Ile79 is the residue to find first on this target: a greasy side chain on a helix, with polar neighbours such as Asn75 and Gln78 on the same helix. The target is the globin family profile domain-containing protein from Romanomermis culicivorax, and the sequence shown may be one domain of it. The binder is a 63-residue minibinder.

In the starting model, the binder's Tyr24, Leu36, Leu58 and Val62 all rest against Ile79. Around that patch, the binder's Glu29 and Thr33 hydrogen-bond to the target's Asn75, Asp37 pairs with Lys35, and Lys49 pairs with Asp93. Structures and binding effects here are all computed, not measured, and whether any of these designs really binds is unknown.

Target sequence: MTFRAFVDRILDTITDGEIEILQTTFQDLLSTDMKKIGMDSFLVLMSHYPQYKQLWSQFRFIPDSSLINAPELQNFAQIYMGSLQCVITQFSDRQLIIETLERISKAHFNKKIKRYHIEHLLPCFLEIMERKNKGPLDNEVKKAWSNLFSIIASIVEQYK
Starting design: MSKKYSESKVEKLIEKIEYLIENYDDMSEETKTEKLDKIIKGVQNSNDKRVQSKLQELAPIVF

Co-folded model of the target and the binder:
């Protein structure tokens, strides 16, 4: 089975209802504050996993006390959140989303990012979303975002 | 229609992203921030597949 055939198959594991939840959540909760949400998510990740800073050459030598204001992290986080928004938008175009996910997987492989790195980011991202929401997220929202991250993690693991 | 970008506006946004891709390694972080703030806002507001695809070309450079 080709990599793109695998991506096509794994995309069938997210429902139209879940896609709608992702699009609504992003629009209502995230889209007006993407830089801060992305920044805070990666700061939480690196607080829980200090060794993950070593994965990025642009952060590796920035002291933790300076990282909270580092433009390198802000620029990375903004590109990452923009890319995530594009993925969520592209569920309506199967050929385009497959191409996008292959590109994203290649970038993660080149950085030696594994499935478990992506799985560890999910709780950090959900924590920041709950702060923005000023309360717990509905279980259906958590499930939709968990499924998205699981799809991405599976695809990244498959990419060789 | 007030939410959609004209073709001219889409073309200008794509040109800005292309310039960022071509010059990313030569820019200061402060200049990158300034350009990204405008570009990401434009990507959101345009909701245009061509603009989105151009932004995705930037991802391999920063990862």
């Amino acid at each position: 089975m080709t990599f793109r055939a695998f991506v096509d198959r794994i995309l069938d594991t997210i429902t139209d209802g879940e896609i709608e939840i992702l699009q609504t959540t992003f629009q209502d909760l995230l889209s007006t504050d993407m830089k801060k949400i992305g920044m805070d998510s990666f700061l939480v990740l690196m607080s829980h996993y200090p060794q993950y800073k070593q994965l990025w050459s642009q952060f590796r030598f920035i002291p933790d006390s300076s990282l909270i204001n580092a433009p390198e992290l802000q620029n990375f986080a903004q590109i990452y959140m923009g890319s995530l928004q594009c993925v969520i938008t592209q569920f309506s175009d199967r050929q385009l989303i497959i191409e996008t996910l292959e590109r994203i997987s290649k970038a993660h492989f080149n950085k030696k990012i594994k499935r478990y790195h992506i799985e560890h980011l999910l709780p950090c991202f959900l924590e920041i979303m709950e702060r923005k929401n000023k309360g717990p997220l509905d279980n259906e929202v958590k499930k939709a975002w968990s499924n998205l991250f699981s799809i991405i993690a599976s695809i990244v693991e498959q990419y060789k | 229609m007030s939410k959609k970008y004209s073709e001219s506006k889409v073309e200008k946004l794509i040109e800005k992203i292309e310039y960022l891709i071509e010059n990313y390694d030569d820019m200061s972080e402060e200049t990158k921030t300034e350009k990204l703030d405008k570009i990401i806002k434009g990507v959101q507001n345009s909701n245009d597949k061509r603009v989105q695809s151009k932004l995705q070309e930037l991802a391999p450079i920063v990862f």

Each step changes the current lead, which at first is the starting design. The first mutation is V43F, in the binder's helix 2. It comes out behind in the prediction, so the start remains the lead. Val43 makes only slight contact with the target's Cys86, while Phe43 covers Gly82, Gln85 and Cys86. The extra contact doesn't pay, perhaps because the larger ring is a poor fit in this spot.

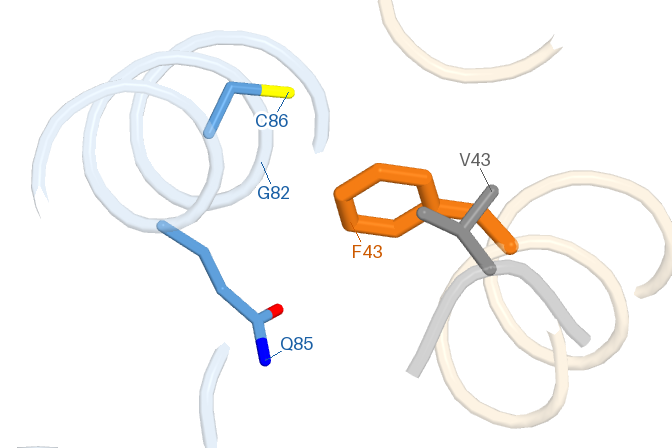
V43F beside the target's Gly82, Gln85 and Cys86, with the old side chain in gray, the new one in orange and the target's residues in blue. Only one of the repeated predictions is pictured each time, with dashes for its possible hydrogen bonds; the description keeps to bonds found in a majority of the models.

The next step is K32T, also in helix 2. It is predicted to weaken binding by a large margin, and the lead stays put. Lys32 sits at the edge of the interface, lightly touching the target's Asn75. The model of the threonine version gives no placement reliable enough to interpret, so the contacts can't say why the change costs so much.

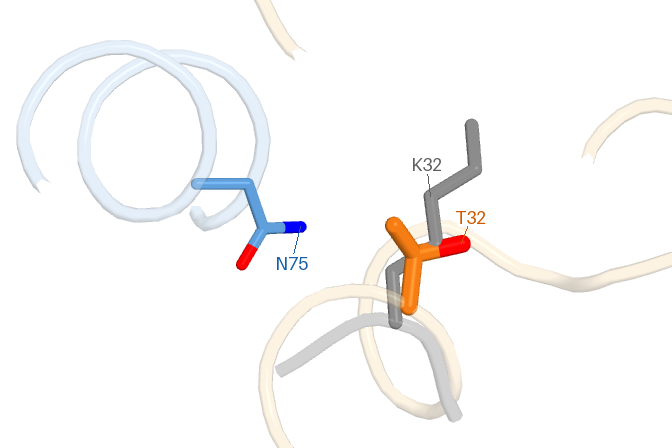
K32T laid onto the earlier design's pose, near the target's Asn75.

L36T follows, one of the positions facing Ile79. It is inferior by the score and is not kept. Leu36 rests against the target's Asn75 and Ile79; Thr36 touches Gln78 and Ile79 instead. Tyr24 also loses Ile79, and Glu29 loses its backbone hydrogen bond to Asn75. A likely reason is that threonine's polar hydroxyl suits a greasy neighbour less well than leucine does.

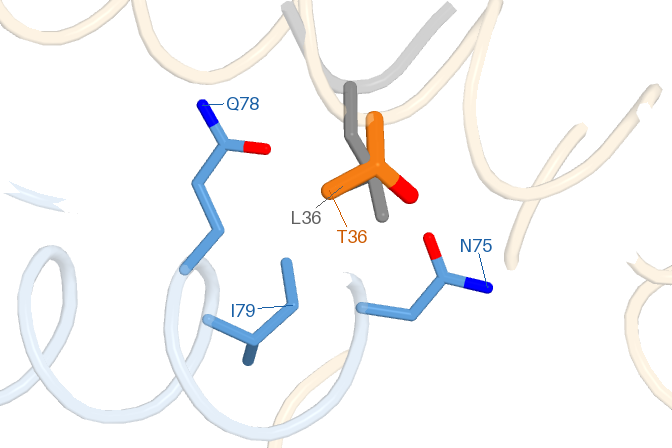
L36T beside the target's Asn75, Gln78 and Ile79.

At position 33, still in helix 2, the step is T33S. It is predicted to strengthen binding and becomes the current lead. Thr33 hydrogen-bonds to the target's Asn75, whereas Ser33 shows only light contact with Lys35, Asn75 and Gln78. On paper that is a loss, so the contacts don't explain the gain.

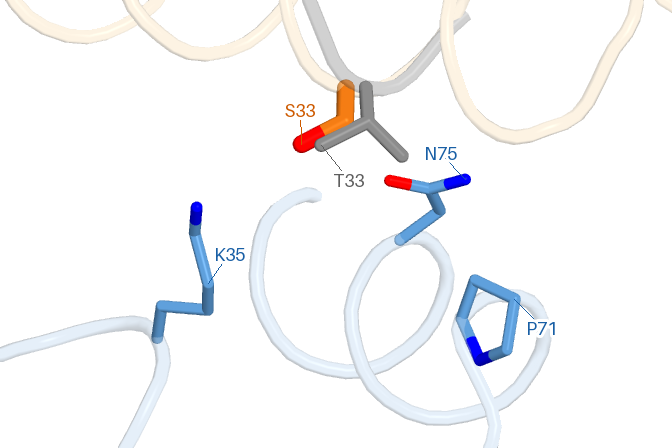
T33S near the target's Lys35, Pro71 and Asn75.

V62I comes near the end of helix 3. It falls far behind in the prediction, and the serine version stays in the lead. In that lead, Val62 lightly touches the target's Trp56 and Phe76. Ile62 reaches Tyr80 and Ile104, and its backbone hydrogen-bonds to His108. The listed contacts improve while the score drops, so they don't account for the result; the added bulk may be hard to accommodate.

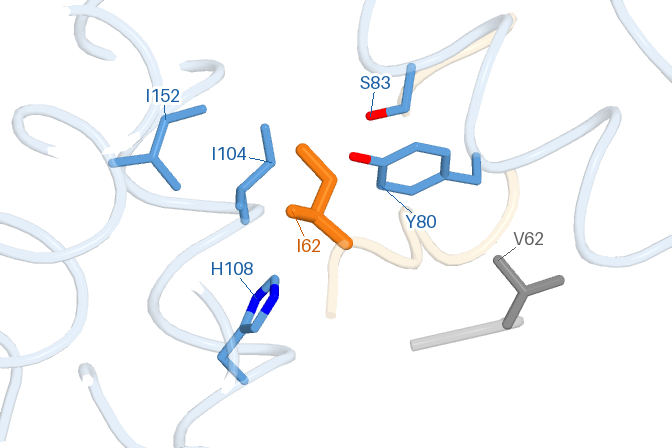
V62I, with the old binder laid onto the new pose, near the target's Tyr80, Ser83, Ile104, His108 and Ile152.

L55F is next, in the middle of helix 3. It comes out ahead in the prediction and is carried forward. Leu55 rests against the target's Gly82 alone; Phe55 covers Ile79, Gly82 and Ser83. The plain reading is that a larger, flat, nonpolar side chain fills more of this surface.

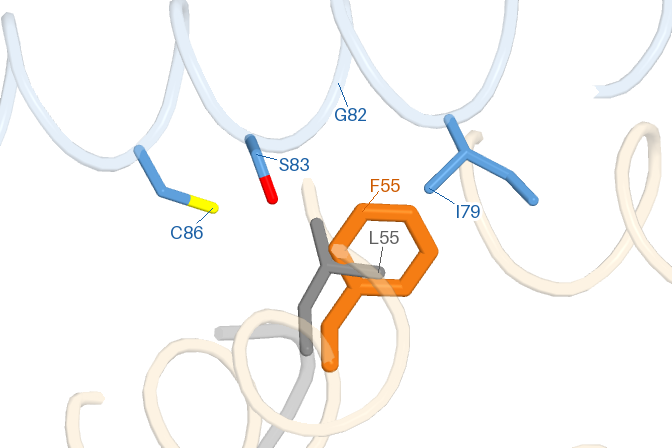
L55F beside the target's Ile79, Gly82, Ser83 and Cys86.

The following step returns to position 36 with L36E. Binding is predicted to weaken greatly, and the mutation is dropped. Leu36 lies against the target's Asn75 and Ile79, and the glutamate version has no placement that can be trusted. A negative charge facing greasy Ile79 is a probable cause.

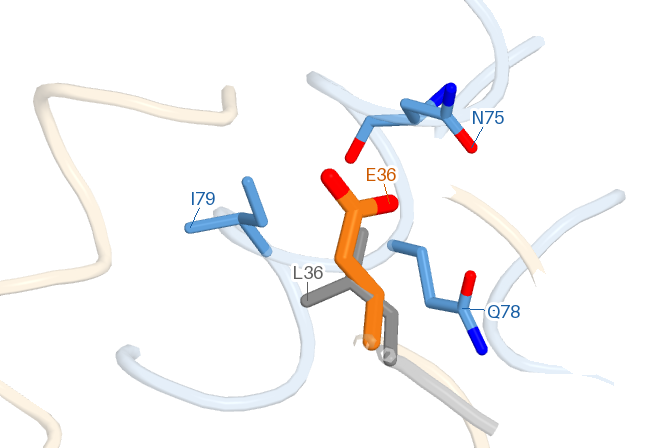
L36E laid onto the earlier design's pose, near the target's Asn75, Gln78 and Ile79.

One position along, D37R swaps an acid for a base. By the score it is far inferior, so the lead is unchanged. Asp37 forms a salt bridge with the target's Lys35 and a hydrogen bond with Gln78; Arg37 keeps only a light touch on Gln78. Elsewhere, Gln44 loses its hydrogen bond to Gln85. The likeliest reason is charge: arginine and Lys35 are both positive and should repel.

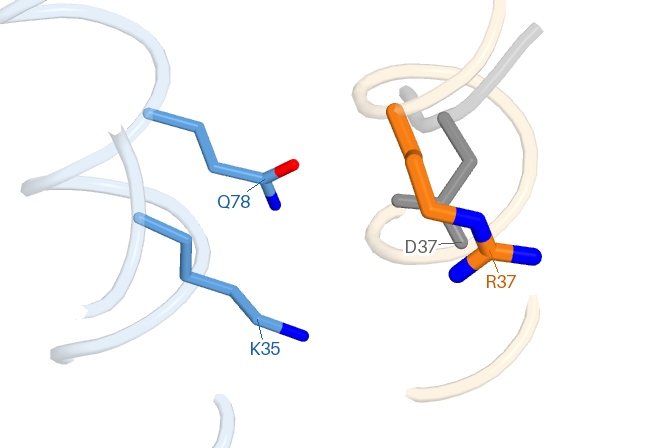
D37R beside the target's Lys35 and Gln78.

V43P revisits position 43. It finishes far behind in the prediction and is not adopted. Pro43 actually has fuller contact with the target's Cys86 than Val43 does, but Phe55 loses Ser83. Proline generally fits poorly inside a helix, so the harm may lie in the binder's own shape more than in the contact it makes.

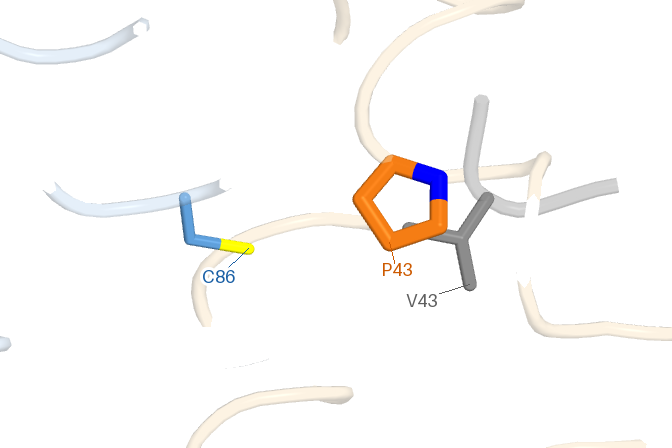
V43P beside the target's Cys86.

Now F55Y adds a single hydroxyl to the ring at position 55. It is predicted to weaken binding severely, and phenylalanine stays. Phe55 covers the target's Ile79, Gly82 and Ser83. Tyr55 still rests against Gly82, and its side chain hydrogen-bonds to the backbone of Ile79. That new bond doesn't make up for the change, perhaps because a polar group is costly in a spot that favours a greasy one.

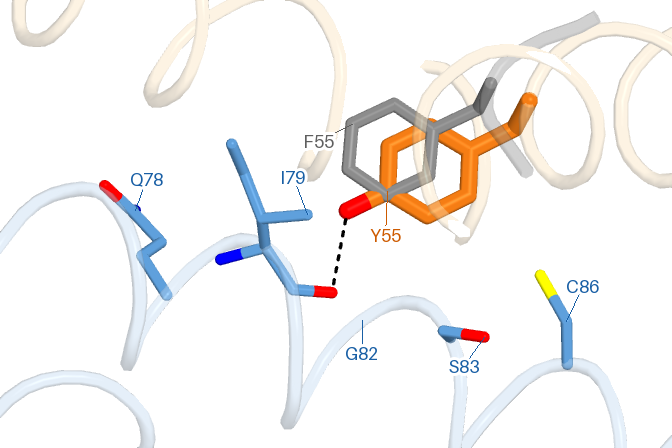
F55Y beside the target's Gln78, Ile79, Gly82, Ser83 and Cys86.

F63M alters the binder's last residue, which sits in a loop. The prediction hardly separates it from the lead, which stays as it was. In the lead's model, Phe63 lies among the target's Leu45, Tyr52, Leu55, Trp56, Ile113, His117 and Leu121, with a backbone hydrogen bond to His108. Met63 rests against Phe76 and Ile79 instead. Both side chains are large and nonpolar, which may be why the score is so little moved.

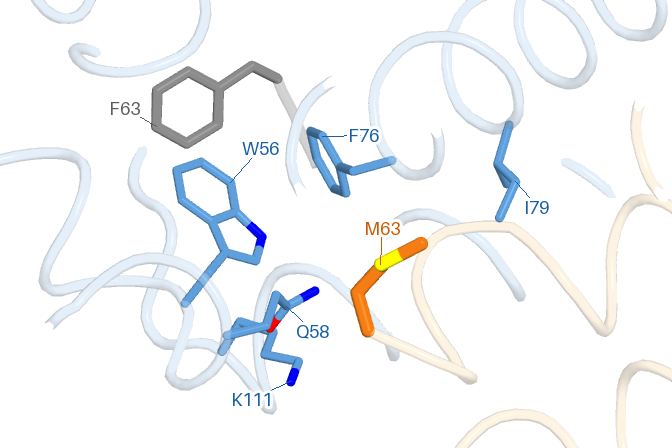
F63M, with the old binder laid onto the new pose, near the target's Trp56, Gln58, Phe76, Ile79 and Lys111.

Position 36 comes up again with L36V. It is about level with the lead by the score, so leucine is retained. Leu36 touches the target's Asn75 and Ile79, and Val36 touches Gln78 and Ile79. The side chain is shorter but still nonpolar, and it keeps Ile79, which plausibly explains the small effect.

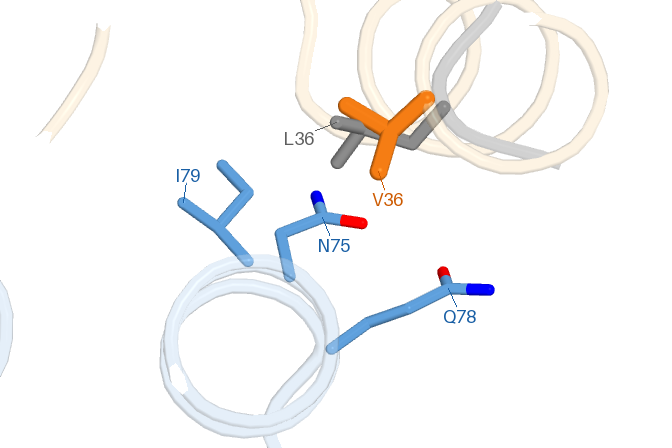
L36V beside the target's Asn75, Gln78 and Ile79.

E29R reverses the charge at the start of helix 2. It is predicted to weaken binding by a wide margin and goes no further. Arg29 keeps Glu29's contact with the target's Pro71 and Glu72 and its backbone hydrogen bond to Asn75, and it gains a salt bridge with Glu72. What goes is the side chain's own hydrogen bond to Asn75, along with Phe55's contact with Ser83. Losing the bond to Asn75 may matter, but the contacts only partly explain so large a drop.

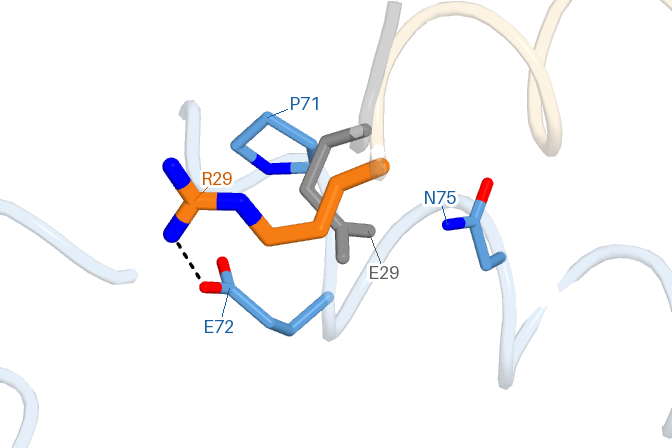
E29R beside the target's Pro71, Glu72 and Asn75.

In helix 1, the step is Y24L. The prediction puts it roughly equal to the lead, and tyrosine stays. Tyr24 rests against the target's Ile79, while Leu24 has no lasting contact with the target. Small gains appear elsewhere, including a hydrogen bond from Ser33 to Lys35, and these may offset the loss.

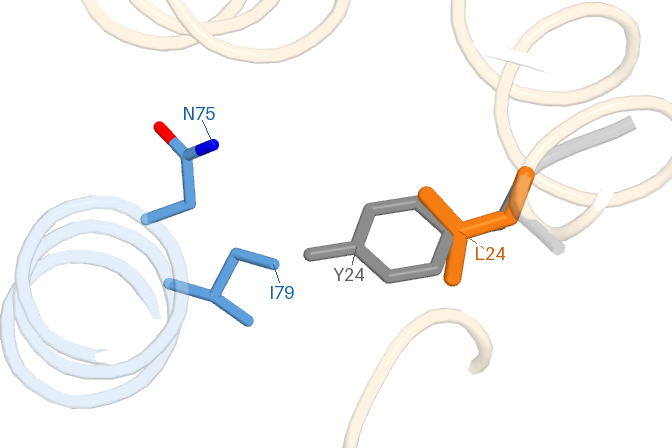
Y24L near the target's Asn75 and Ile79.

V43W tries the largest side chain at position 43. It is far inferior by the score, and valine remains. Trp43 covers the target's Gly82, Gln85 and Cys86, where Val43 only grazes Cys86. Again, more contact comes with a worse prediction, which suggests that this position has little room for bulk.

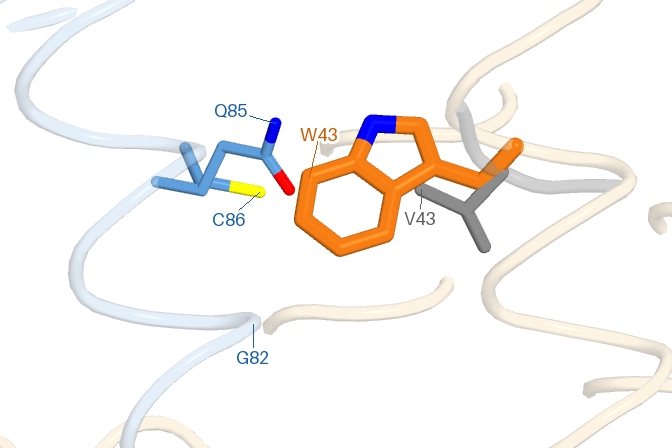
V43W beside the target's Gly82, Gln85 and Cys86.

Q56L replaces a polar side chain in helix 3 with a greasy one. It is predicted to strengthen binding and becomes the current lead. Gln56 touches the target's Ser83 and Cys86 and hydrogen-bonds to Gln90. Leu56 gives up that bond but covers Ser83, Cys86, Val87 and Thr100, while the binder's Ser53 now hydrogen-bonds to Gln90 and Thr100. A nonpolar side chain probably suits Val87 and Cys86 better.

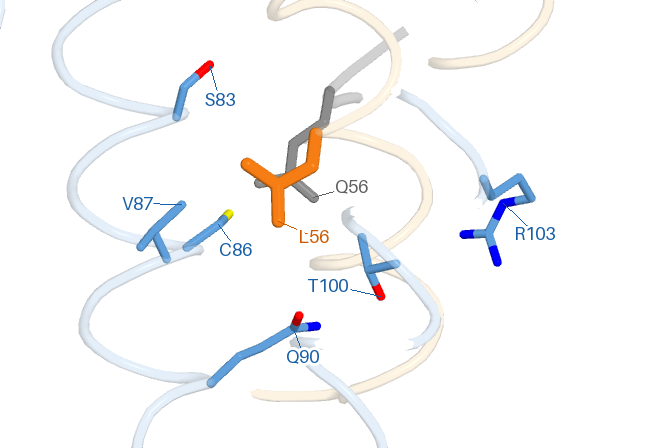
Q56L beside the target's Ser83, Cys86, Val87, Gln90, Thr100 and Arg103.

L36H puts a polar ring at position 36. It comes out behind in the prediction, and the lead holds. His36 keeps Leu36's contacts with the target's Asn75, Gln78 and Ile79 and adds a hydrogen bond to Gln78. Tyr24, however, loses Ile79, and the backbones of Ser33 and Lys49 lose their hydrogen bonds to Asn75 and Gln90. Histidine's polarity beside Ile79 is a reasonable suspect.

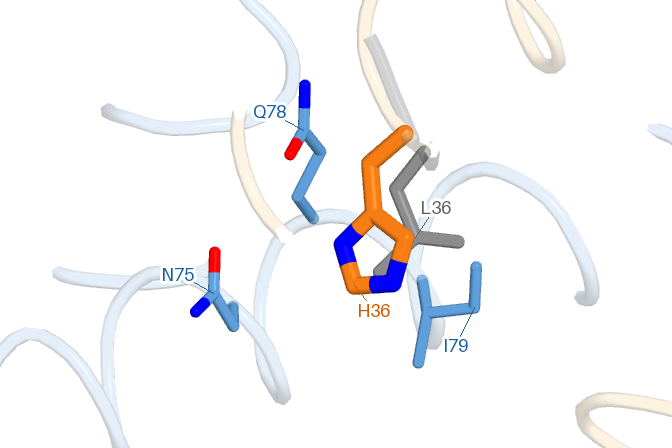
L36H beside the target's Asn75, Gln78 and Ile79.

The best design overall is therefore the start plus T33S, L55F and Q56L, and its binding is predicted to be far stronger than the start's.

Final design: MSKKYSESKVEKLIEKIEYLIENYDDMSEETKSEKLDKIIKGVQNSNDKRVQSKFLELAPIVF

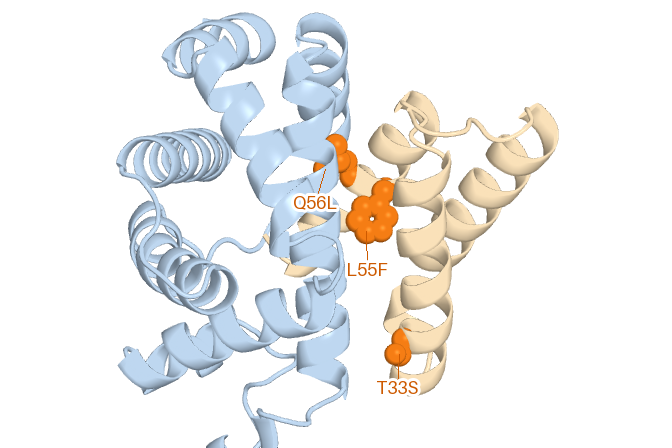
The whole final complex, with the target in pale blue, the binder in pale orange and the side chains that differ from the start as orange spheres.

What does this target want from a binder? The predictions favor a greasy centre with well-placed charges around it. Position 36, facing Ile79, calls for a nonpolar side chain: leucine and valine score alike, while threonine, histidine and above all glutamate do worse. Position 55 favors phenylalanine over leucine, and the hydroxyl of tyrosine is best avoided. Position 56 favors leucine, which spreads over Cys86 and Val87.

Around that centre, position 37 needs a negative charge to pair with Lys35, and position 29 favors glutamate, which bonds to Asn75; arginine fares badly at both. Position 43 is best left as valine, since phenylalanine, tryptophan and proline all lose despite touching more of the target. Valine also looks better than isoleucine at 62, and lysine better than threonine at 32, though the contacts don't show why. Serine at 33 is favored, equally without a clear reason. Positions 24 and 63 are more forgiving, at least toward the one nonpolar swap tried at each. The broader lesson is that added contact is a poor guide by itself: size, polarity and charge have to suit the spot.